# Edits to a nanobody against a bacterial MerR family transcriptional regulator

Target, a bacterial MerR family transcriptional regulator (possibly one domain of it): MSKVITAKEIASRFNLSYQVINRYTNAGLLQVVSKKGNIRMYDQLITEKRLKQILELINEGYPFVLIRKKIIGI

Starting nanobody, numbered sequentially along the chain: QVQLVESGGGLVQAGDSLTLSCAASGRTSGILRLGWFRQHPGKEREFVASIFVPLGKTYYADSVKGRFTISRDDVKNMVYLQMNSLKPEDTAVYYCAASDSDRGRLRAEEYNYWGQGTQVTVSS

Predicted structure:
């Protein structure tokens, strides 16, 4: 069973701001699994795997719109 | 906003080593790339080295591979460029640069924060 964690916790594990996590969530690249009040919660293993995919594509120079298309098809 | 301040430039002889430092301050948590560029007299800035911060991957221009090493101290918000086996062709103004963009990695126009530059002069 995977842990649920906040956007802030995931961001810190990758040296990112939580605003980046929110941007990727709003773009449909990361999936919220629950909320504690207004705080988005994520499945740690699934989200970190997807975040690594996104970051590898960013590192390779893909523009964000193409990353969305490659990962989620839209 | 992010402020970058370079230090460590100077006059050295061919074959010498020199370390450049870049202090980053301000809102650094959104920075995806940190890097070094250099500008030879009368030319455009050219890429030297960079770090992709989230994954720690480093990149180098072919002209400096094996001689230069980029590194980062995320606790101190410092970026370093260790330059070994310096050549007269390395003479340039060296700039620290940072990007919060999710695009590109090697082109100067994809970096949106810049230091003032530090002169490195390598005499033969």

All structures and binding outcomes here came from computed predictions, and none was measured.

Variant 1. With Pro54Asp in the binder, the complex was predicted to be less stable. Pro54, in CDR2, had rested against target Leu55, and the variant could not be placed on the target with confidence. Aspartate probably suited that nonpolar contact poorly, and it also removed proline's constraint on the loop.

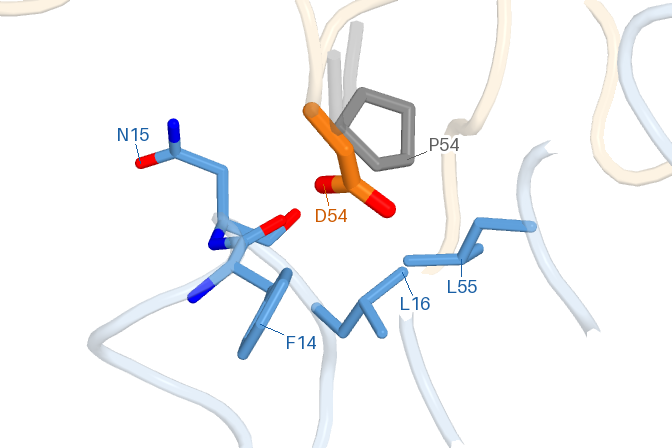
Pro54Asp laid onto the earlier design's pose near target Phe14, Asn15, Leu16 and Leu55, with the old side chain gray, the new one orange and target residues blue. Throughout, dashed lines are the polar contacts of just the one model drawn; some don't hold up in repeat predictions, and the text doesn't count them.

Variant 2. For Phe52Gln, the model indicated weaker binding. The binder's CDR2 phenylalanine had lain against Leu55, Ile58 and Asn59 on a target helix. No reliable pose emerged with glutamine, whose flexible, polar side chain was likely a poor substitute for a broad ring on this largely hydrophobic patch.

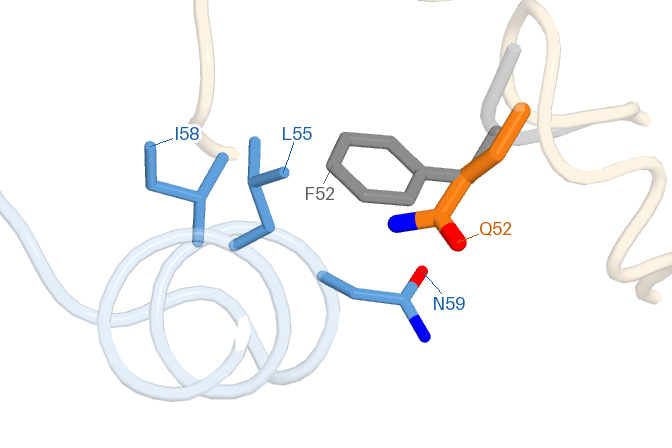
Phe52Gln laid onto the earlier design's pose, with target Leu55, Ile58 and Asn59.

Variant 3. The predicted effect of Asp102Glu on binding was favorable. In CDR3, the binder's aspartate had formed a salt bridge with target Arg23 and touched target Ile58. Glutamate kept both contacts and added a hydrogen bond to target Tyr24, presumably because the extra methylene extended the reach of the same charge. This became the working design.

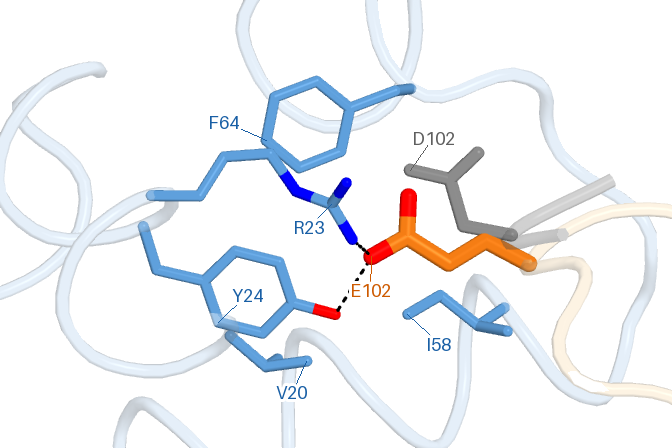
Asp102Glu with target Val20, Arg23, Tyr24, Ile58 and Phe64.

Variant 4. Arg33Glu read as a probable loss in affinity. In the working design, binder Arg33 in CDR1 had hydrogen-bonded to target Asn59. The variant's placement was uncertain, but a shorter side chain of opposite charge, unable to donate hydrogen bonds as arginine does, plausibly gave up that link.

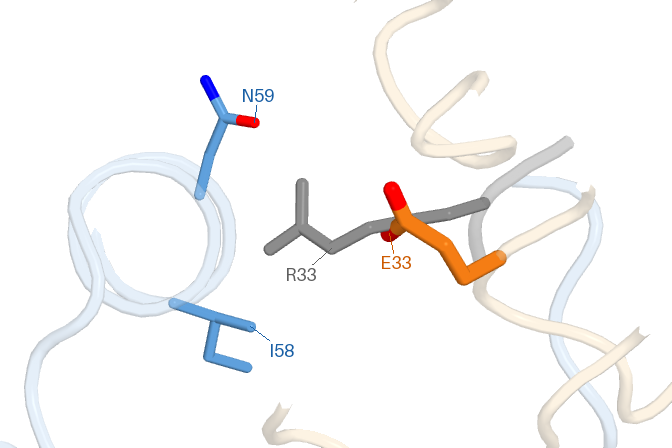
Arg33Glu with target Ile58 and Asn59.

Variant 5. Once the binder acquired Phe52Ile, the modelled complex was far less stable, and no dependable pose remained. Isoleucine was still hydrophobic, but it is smaller and branches close to the backbone. It probably could not span target Leu55, Ile58 and Asn59 as the flat ring had.

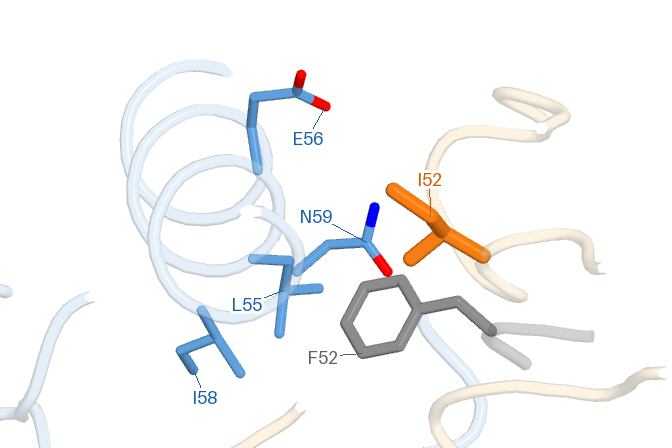
Phe52Ile with target Leu55, Glu56, Ile58 and Asn59.

Variant 6. The Pro54Met variant was predicted to bind much worse. Methionine offered a nonpolar replacement for proline's contact with target Leu55, yet the model found no convincing arrangement. Together with the aspartate result, this suggested that proline's compact shape or its hold on the CDR2 backbone mattered beyond hydrophobicity.

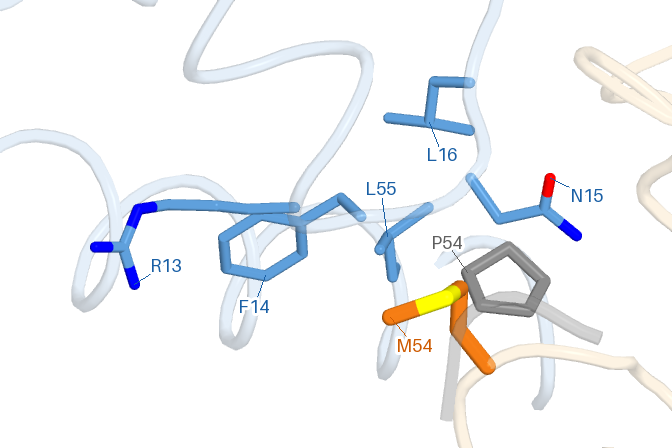
Pro54Met with target Arg13, Phe14, Asn15, Leu16 and Leu55.

Variant 7. The computed effect of Phe52Leu was strongly detrimental, and the binder's position was left unresolved. Moving the branch farther from the backbone than in isoleucine did not help. All three replacements pointed to a need for the aromatic ring's area and shape against target Leu55, Ile58 and Asn59.

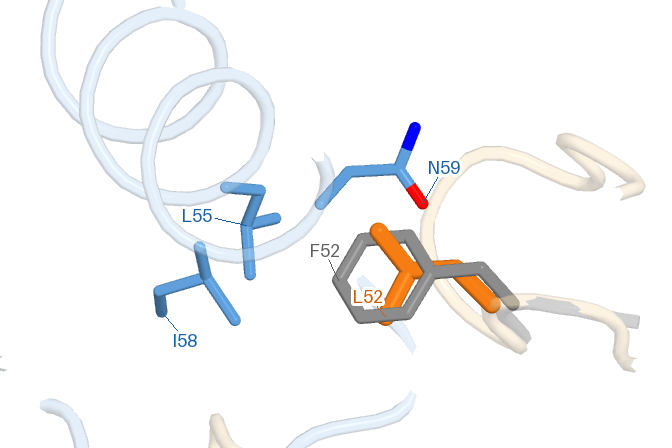
Phe52Leu with target Leu55, Ile58 and Asn59.

Variant 8. Leu55Phe in the binder probably cost affinity. This CDR2 leucine had nestled against the target's own Leu55 and its neighbor Glu56. Phenylalanine preserved the nonpolar character but gave no trustworthy pose, perhaps because a larger, rigid ring fitted that part of the helix less well.

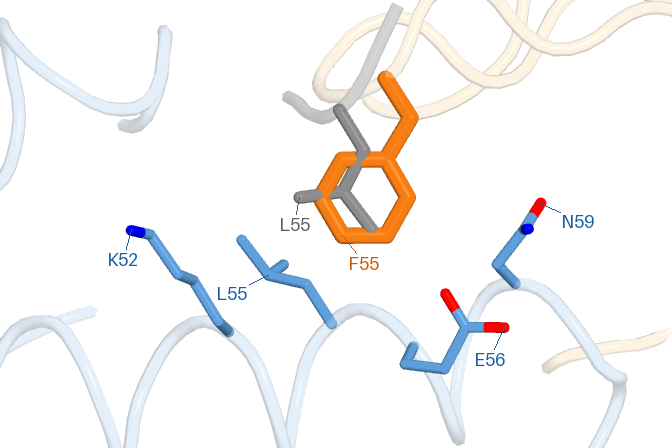
Binder Leu55Phe with target Lys52, Leu55, Glu56 and Asn59.

Variant 9. With Pro54Thr, the complex was expected to be much less stable, and it could not be modelled confidently. Threonine is close to proline in size, so excess bulk was an unlikely common explanation for the losses here. Each replacement had removed the ring that probably shaped CDR2 against target Leu55.

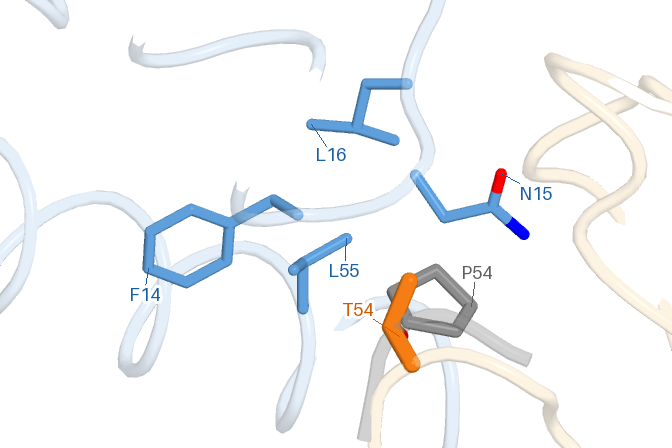
Pro54Thr with target Phe14, Asn15, Leu16 and Leu55.

Variant 10. For Ile31Asp + Glu102Trp + Arg105Ser, the interface was predicted to bind worse. Binder Ile31 had only grazed target Asn15, Glu102 had engaged target Arg23, Tyr24 and Ile58, and Arg105 had hydrogen-bonded to the backbone of target Asn59. Tryptophan could not supply the salt bridge, but with three edits and an uncertain pose, the loss could not be assigned to one.

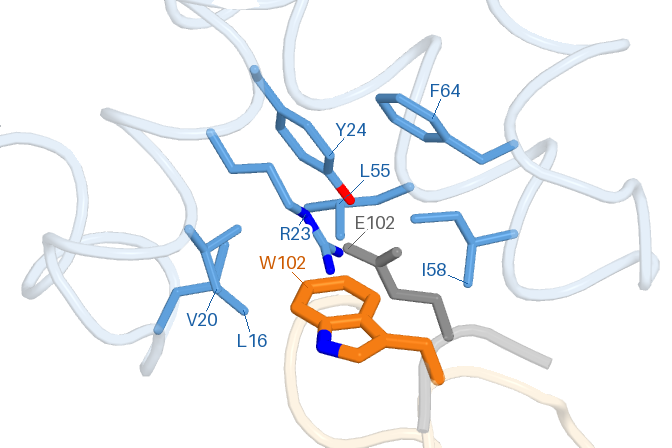
Glu102Trp with target Val20, Arg23, Tyr24, Ile58 and nearby residues.

Variant 11. The effect of binder Leu55Ala on predicted binding was severely unfavorable. No credible pose was obtained, and alanine's lone methyl group was probably too short to cover target Leu55 and Glu56. Both shrinking and enlarging this leucine had now fared poorly, which suggested a close fit.

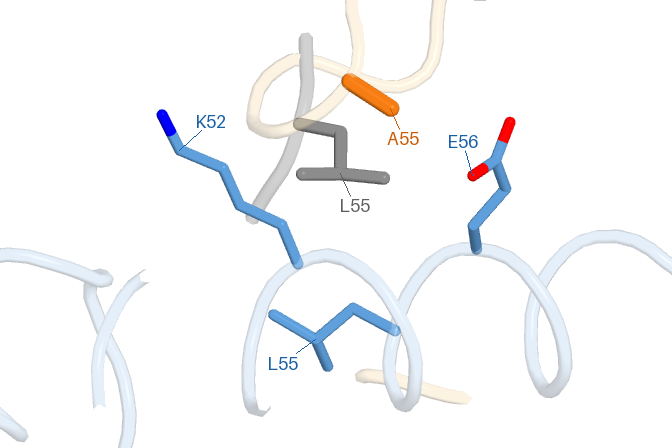
Binder Leu55Ala with target Lys52, Leu55 and Glu56.

Variant 12. Leu55Phe + Tyr59His + Arg105Pro looked like a large loss in predicted affinity, with no settled pose. Besides changing the binder's leucine, it replaced two partners of target Asn59: Tyr59, which had packed against it and hydrogen-bonded to it, and Arg105, which had bonded to its backbone. Leu55Phe alone had cost less, so the other edits probably added harm, though their shares were unknown.

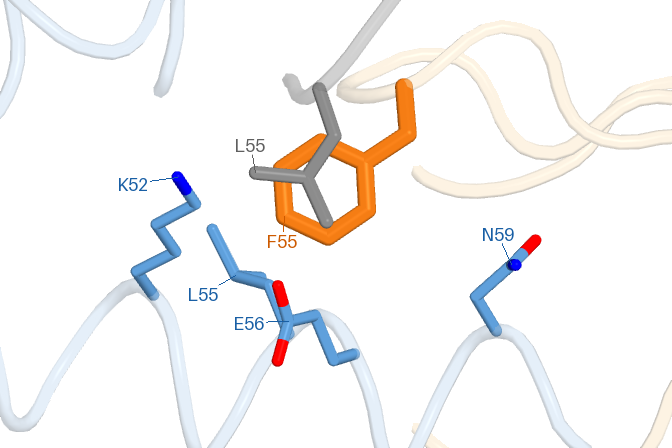
Binder Leu55Phe with target Lys52, Leu55, Glu56 and Asn59.

Variant 13. When the binder carried Arg27Lys + Leu55Arg + Arg105Ser, the computed complex was far less stable and its geometry unclear. Binder Arg27 had made no consistent target contact. Arginine at position 55 put a charge where leucine had met target Leu55, and any attraction to target Glu56 evidently did not rescue the variant. Serine was also probably too short for Arg105's bond to target Asn59, so the cause remained ambiguous.

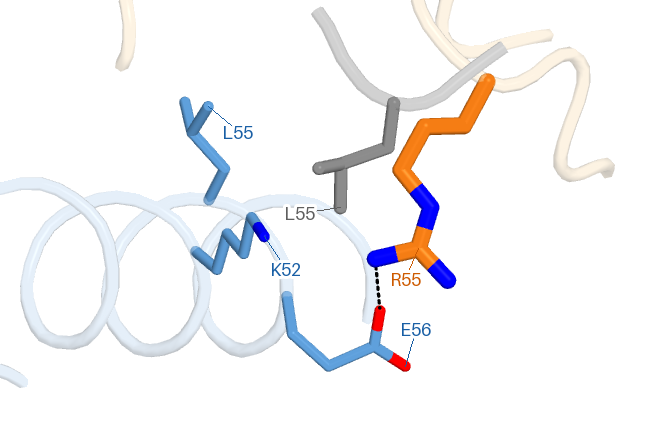
Binder Leu55Arg with target Lys52, Leu55 and Glu56.

Variant 14. The binder's Leu55Tyr variant was modelled as binding far worse. A tyrosine hydroxyl could in principle bond to target Glu56, but there was no reliable pose to support that. As with phenylalanine, the ring seemed a poor match for a site that suited leucine's medium-sized aliphatic shape.

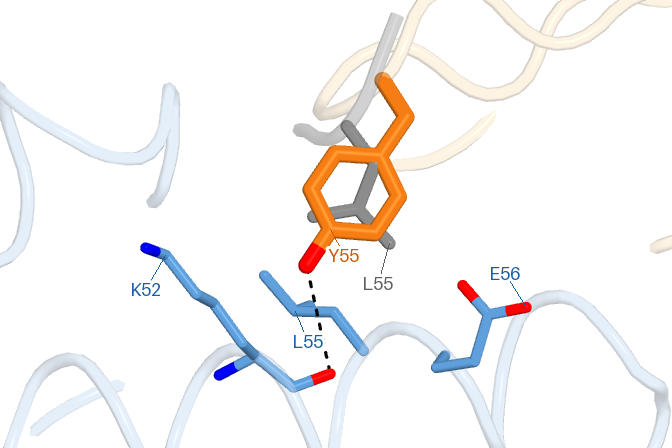
Binder Leu55Tyr with target Lys52, Leu55 and Glu56.

Variant 15. The predicted effect of Leu32Trp was strongly favorable. In CDR1, the binder's leucine had made only glancing contact with target Leu16. Tryptophan packed against target Leu16, Val20, Leu55 and Ile58, and binder Pro54 also gained contact with Leu16. The large indole appeared to fill a hydrophobic space that leucine had left mostly empty. This variant became the working design.

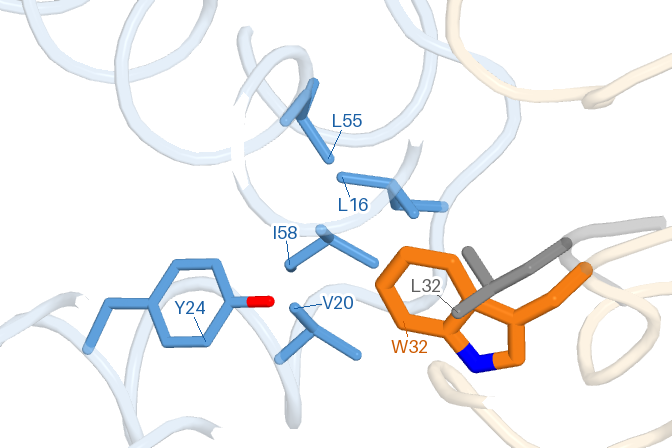
Leu32Trp with target Leu16, Val20, Tyr24, Leu55 and Ile58.

Variant 16. Lys57Tyr probably made no real difference to affinity. This CDR2 lysine had formed a salt bridge with target Glu56 in the starting design, but by now it only brushed target Glu56 and Asn59. Tyrosine lay against Glu56 and hydrogen-bonded to it, yet these new contacts brought no clear predicted gain. The working design kept lysine.

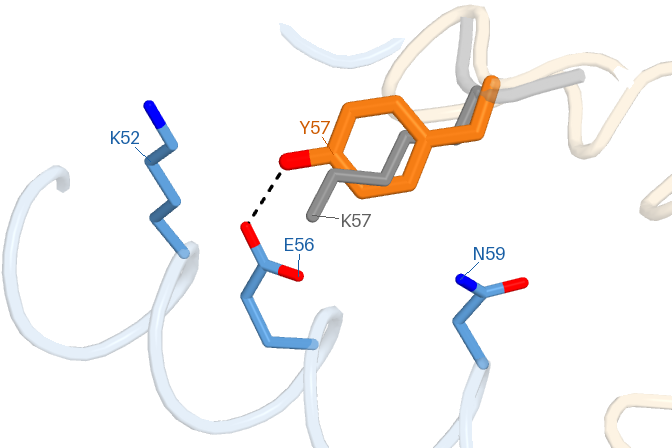
Lys57Tyr with target Lys52, Glu56 and Asn59.

Variant 17. With Ser99Thr + Arg103Ser + Gly104Ala, the complex was predicted to be more stable. None of these CDR3 positions touched the target consistently before or after, although binder Arg33 gained a hydrogen bond to the backbone of target Asn59. An indirect effect on loop shape was possible, but the contacts did not show which edit mattered or why. All three were carried into the working design.

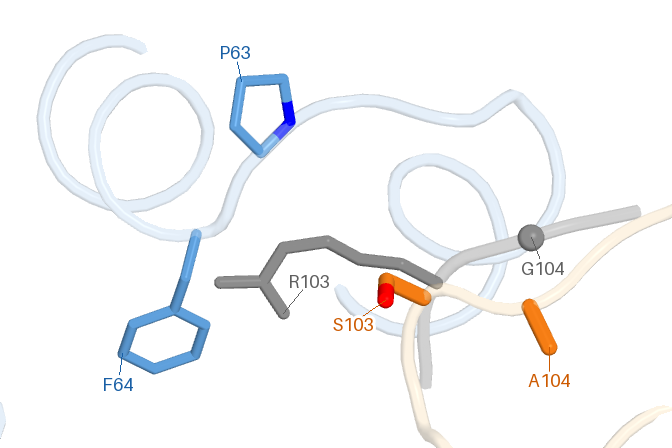
Arg103Ser and Gly104Ala with target Pro63 and Phe64.

Variant 18. For Ser101Asn, predicted binding was about the same. Neither serine nor asparagine made a lasting target contact from this CDR3 position, so exchanging one small polar group for another presumably changed little. The working design retained serine.

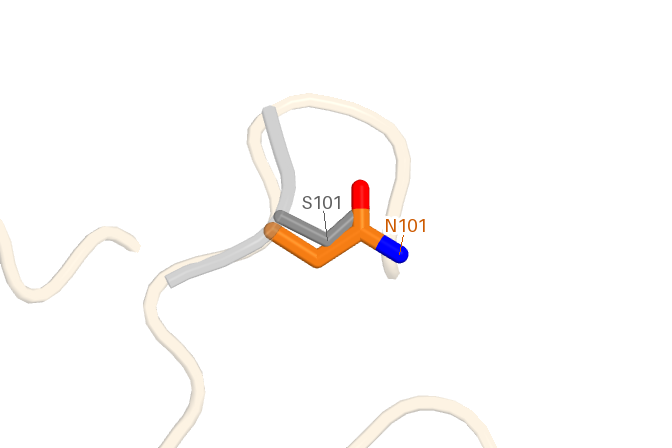
Ser101Asn, with no target residue close enough to be drawn.

Variant 19. The computed effect of Trp32Leu + Val53Thr + Tyr59Phe was strongly detrimental. Binder position 32 fell back from its hydrophobic cluster to a slight touch on target Leu16. Thr53 barely reached target Asn15, where valine had packed, and Phe59 stayed against target Asn59 but lacked the hydroxyl for a hydrogen bond. Binder Leu55 also lost contact with target Phe14. Given variant 15, removing tryptophan was a likely contributor, though the edits were not separated here.

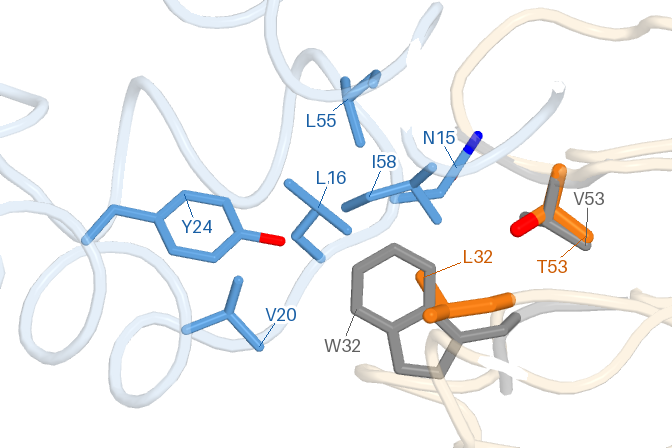
Trp32Leu and Val53Thr with target Asn15, Leu16, Val20, Tyr24, Leu55 and Ile58.

The best design overall was variant 17, which differed from the start by Leu32Trp + Ser99Thr + Asp102Glu + Arg103Ser + Gly104Ala. It had a confidently modelled interface and was predicted to bind far better than the starting nanobody.

Final sequence: QVQLVESGGGLVQAGDSLTLSCAASGRTSGIWRLGWFRQHPGKEREFVASIFVPLGKTYYADSVKGRFTISRDDVKNMVYLQMNSLKPEDTAVYYCAATDSESARLRAEEYNYWGQGTQVTVSS

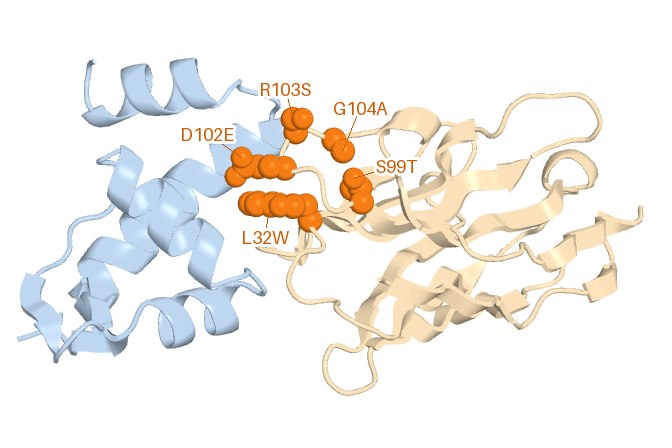
The whole final complex, with the target pale blue, the binder pale orange and the side chains that differ from the start as orange spheres.

The predictions favored a binder that covered the target's hydrophobic surface at Leu16, Val20, Leu55 and Ile58 with well-matched shapes. That meant a large aromatic tryptophan at binder position 32, phenylalanine at 52, a rigid proline at 54 and an aliphatic leucine at 55, the last also reaching target Phe14 and Glu56.

Around that patch, they favored glutamate at binder position 102, long enough to engage both target Arg23 and Tyr24, and the hydrogen-bonding Arg33 facing target Asn59. The best design also kept binder Tyr59 bonded to target Asn59, Val53 against target Asn15 and a backbone hydrogen bond from Ser29 to target Ser17, although none of these was tested alone.

The changes to avoid, by these predictions, were reversing the charge at binder position 33, removing the ring at 52 or 54, and making 55 either tiny or aromatic. Even hydrophobic substitutes fared poorly in that stretch of CDR2, whereas the edits tried at 57 and 101 made little difference. The largest predicted gain came from enlarging a side chain that pointed toward hydrophobic target surface but had scarcely reached it.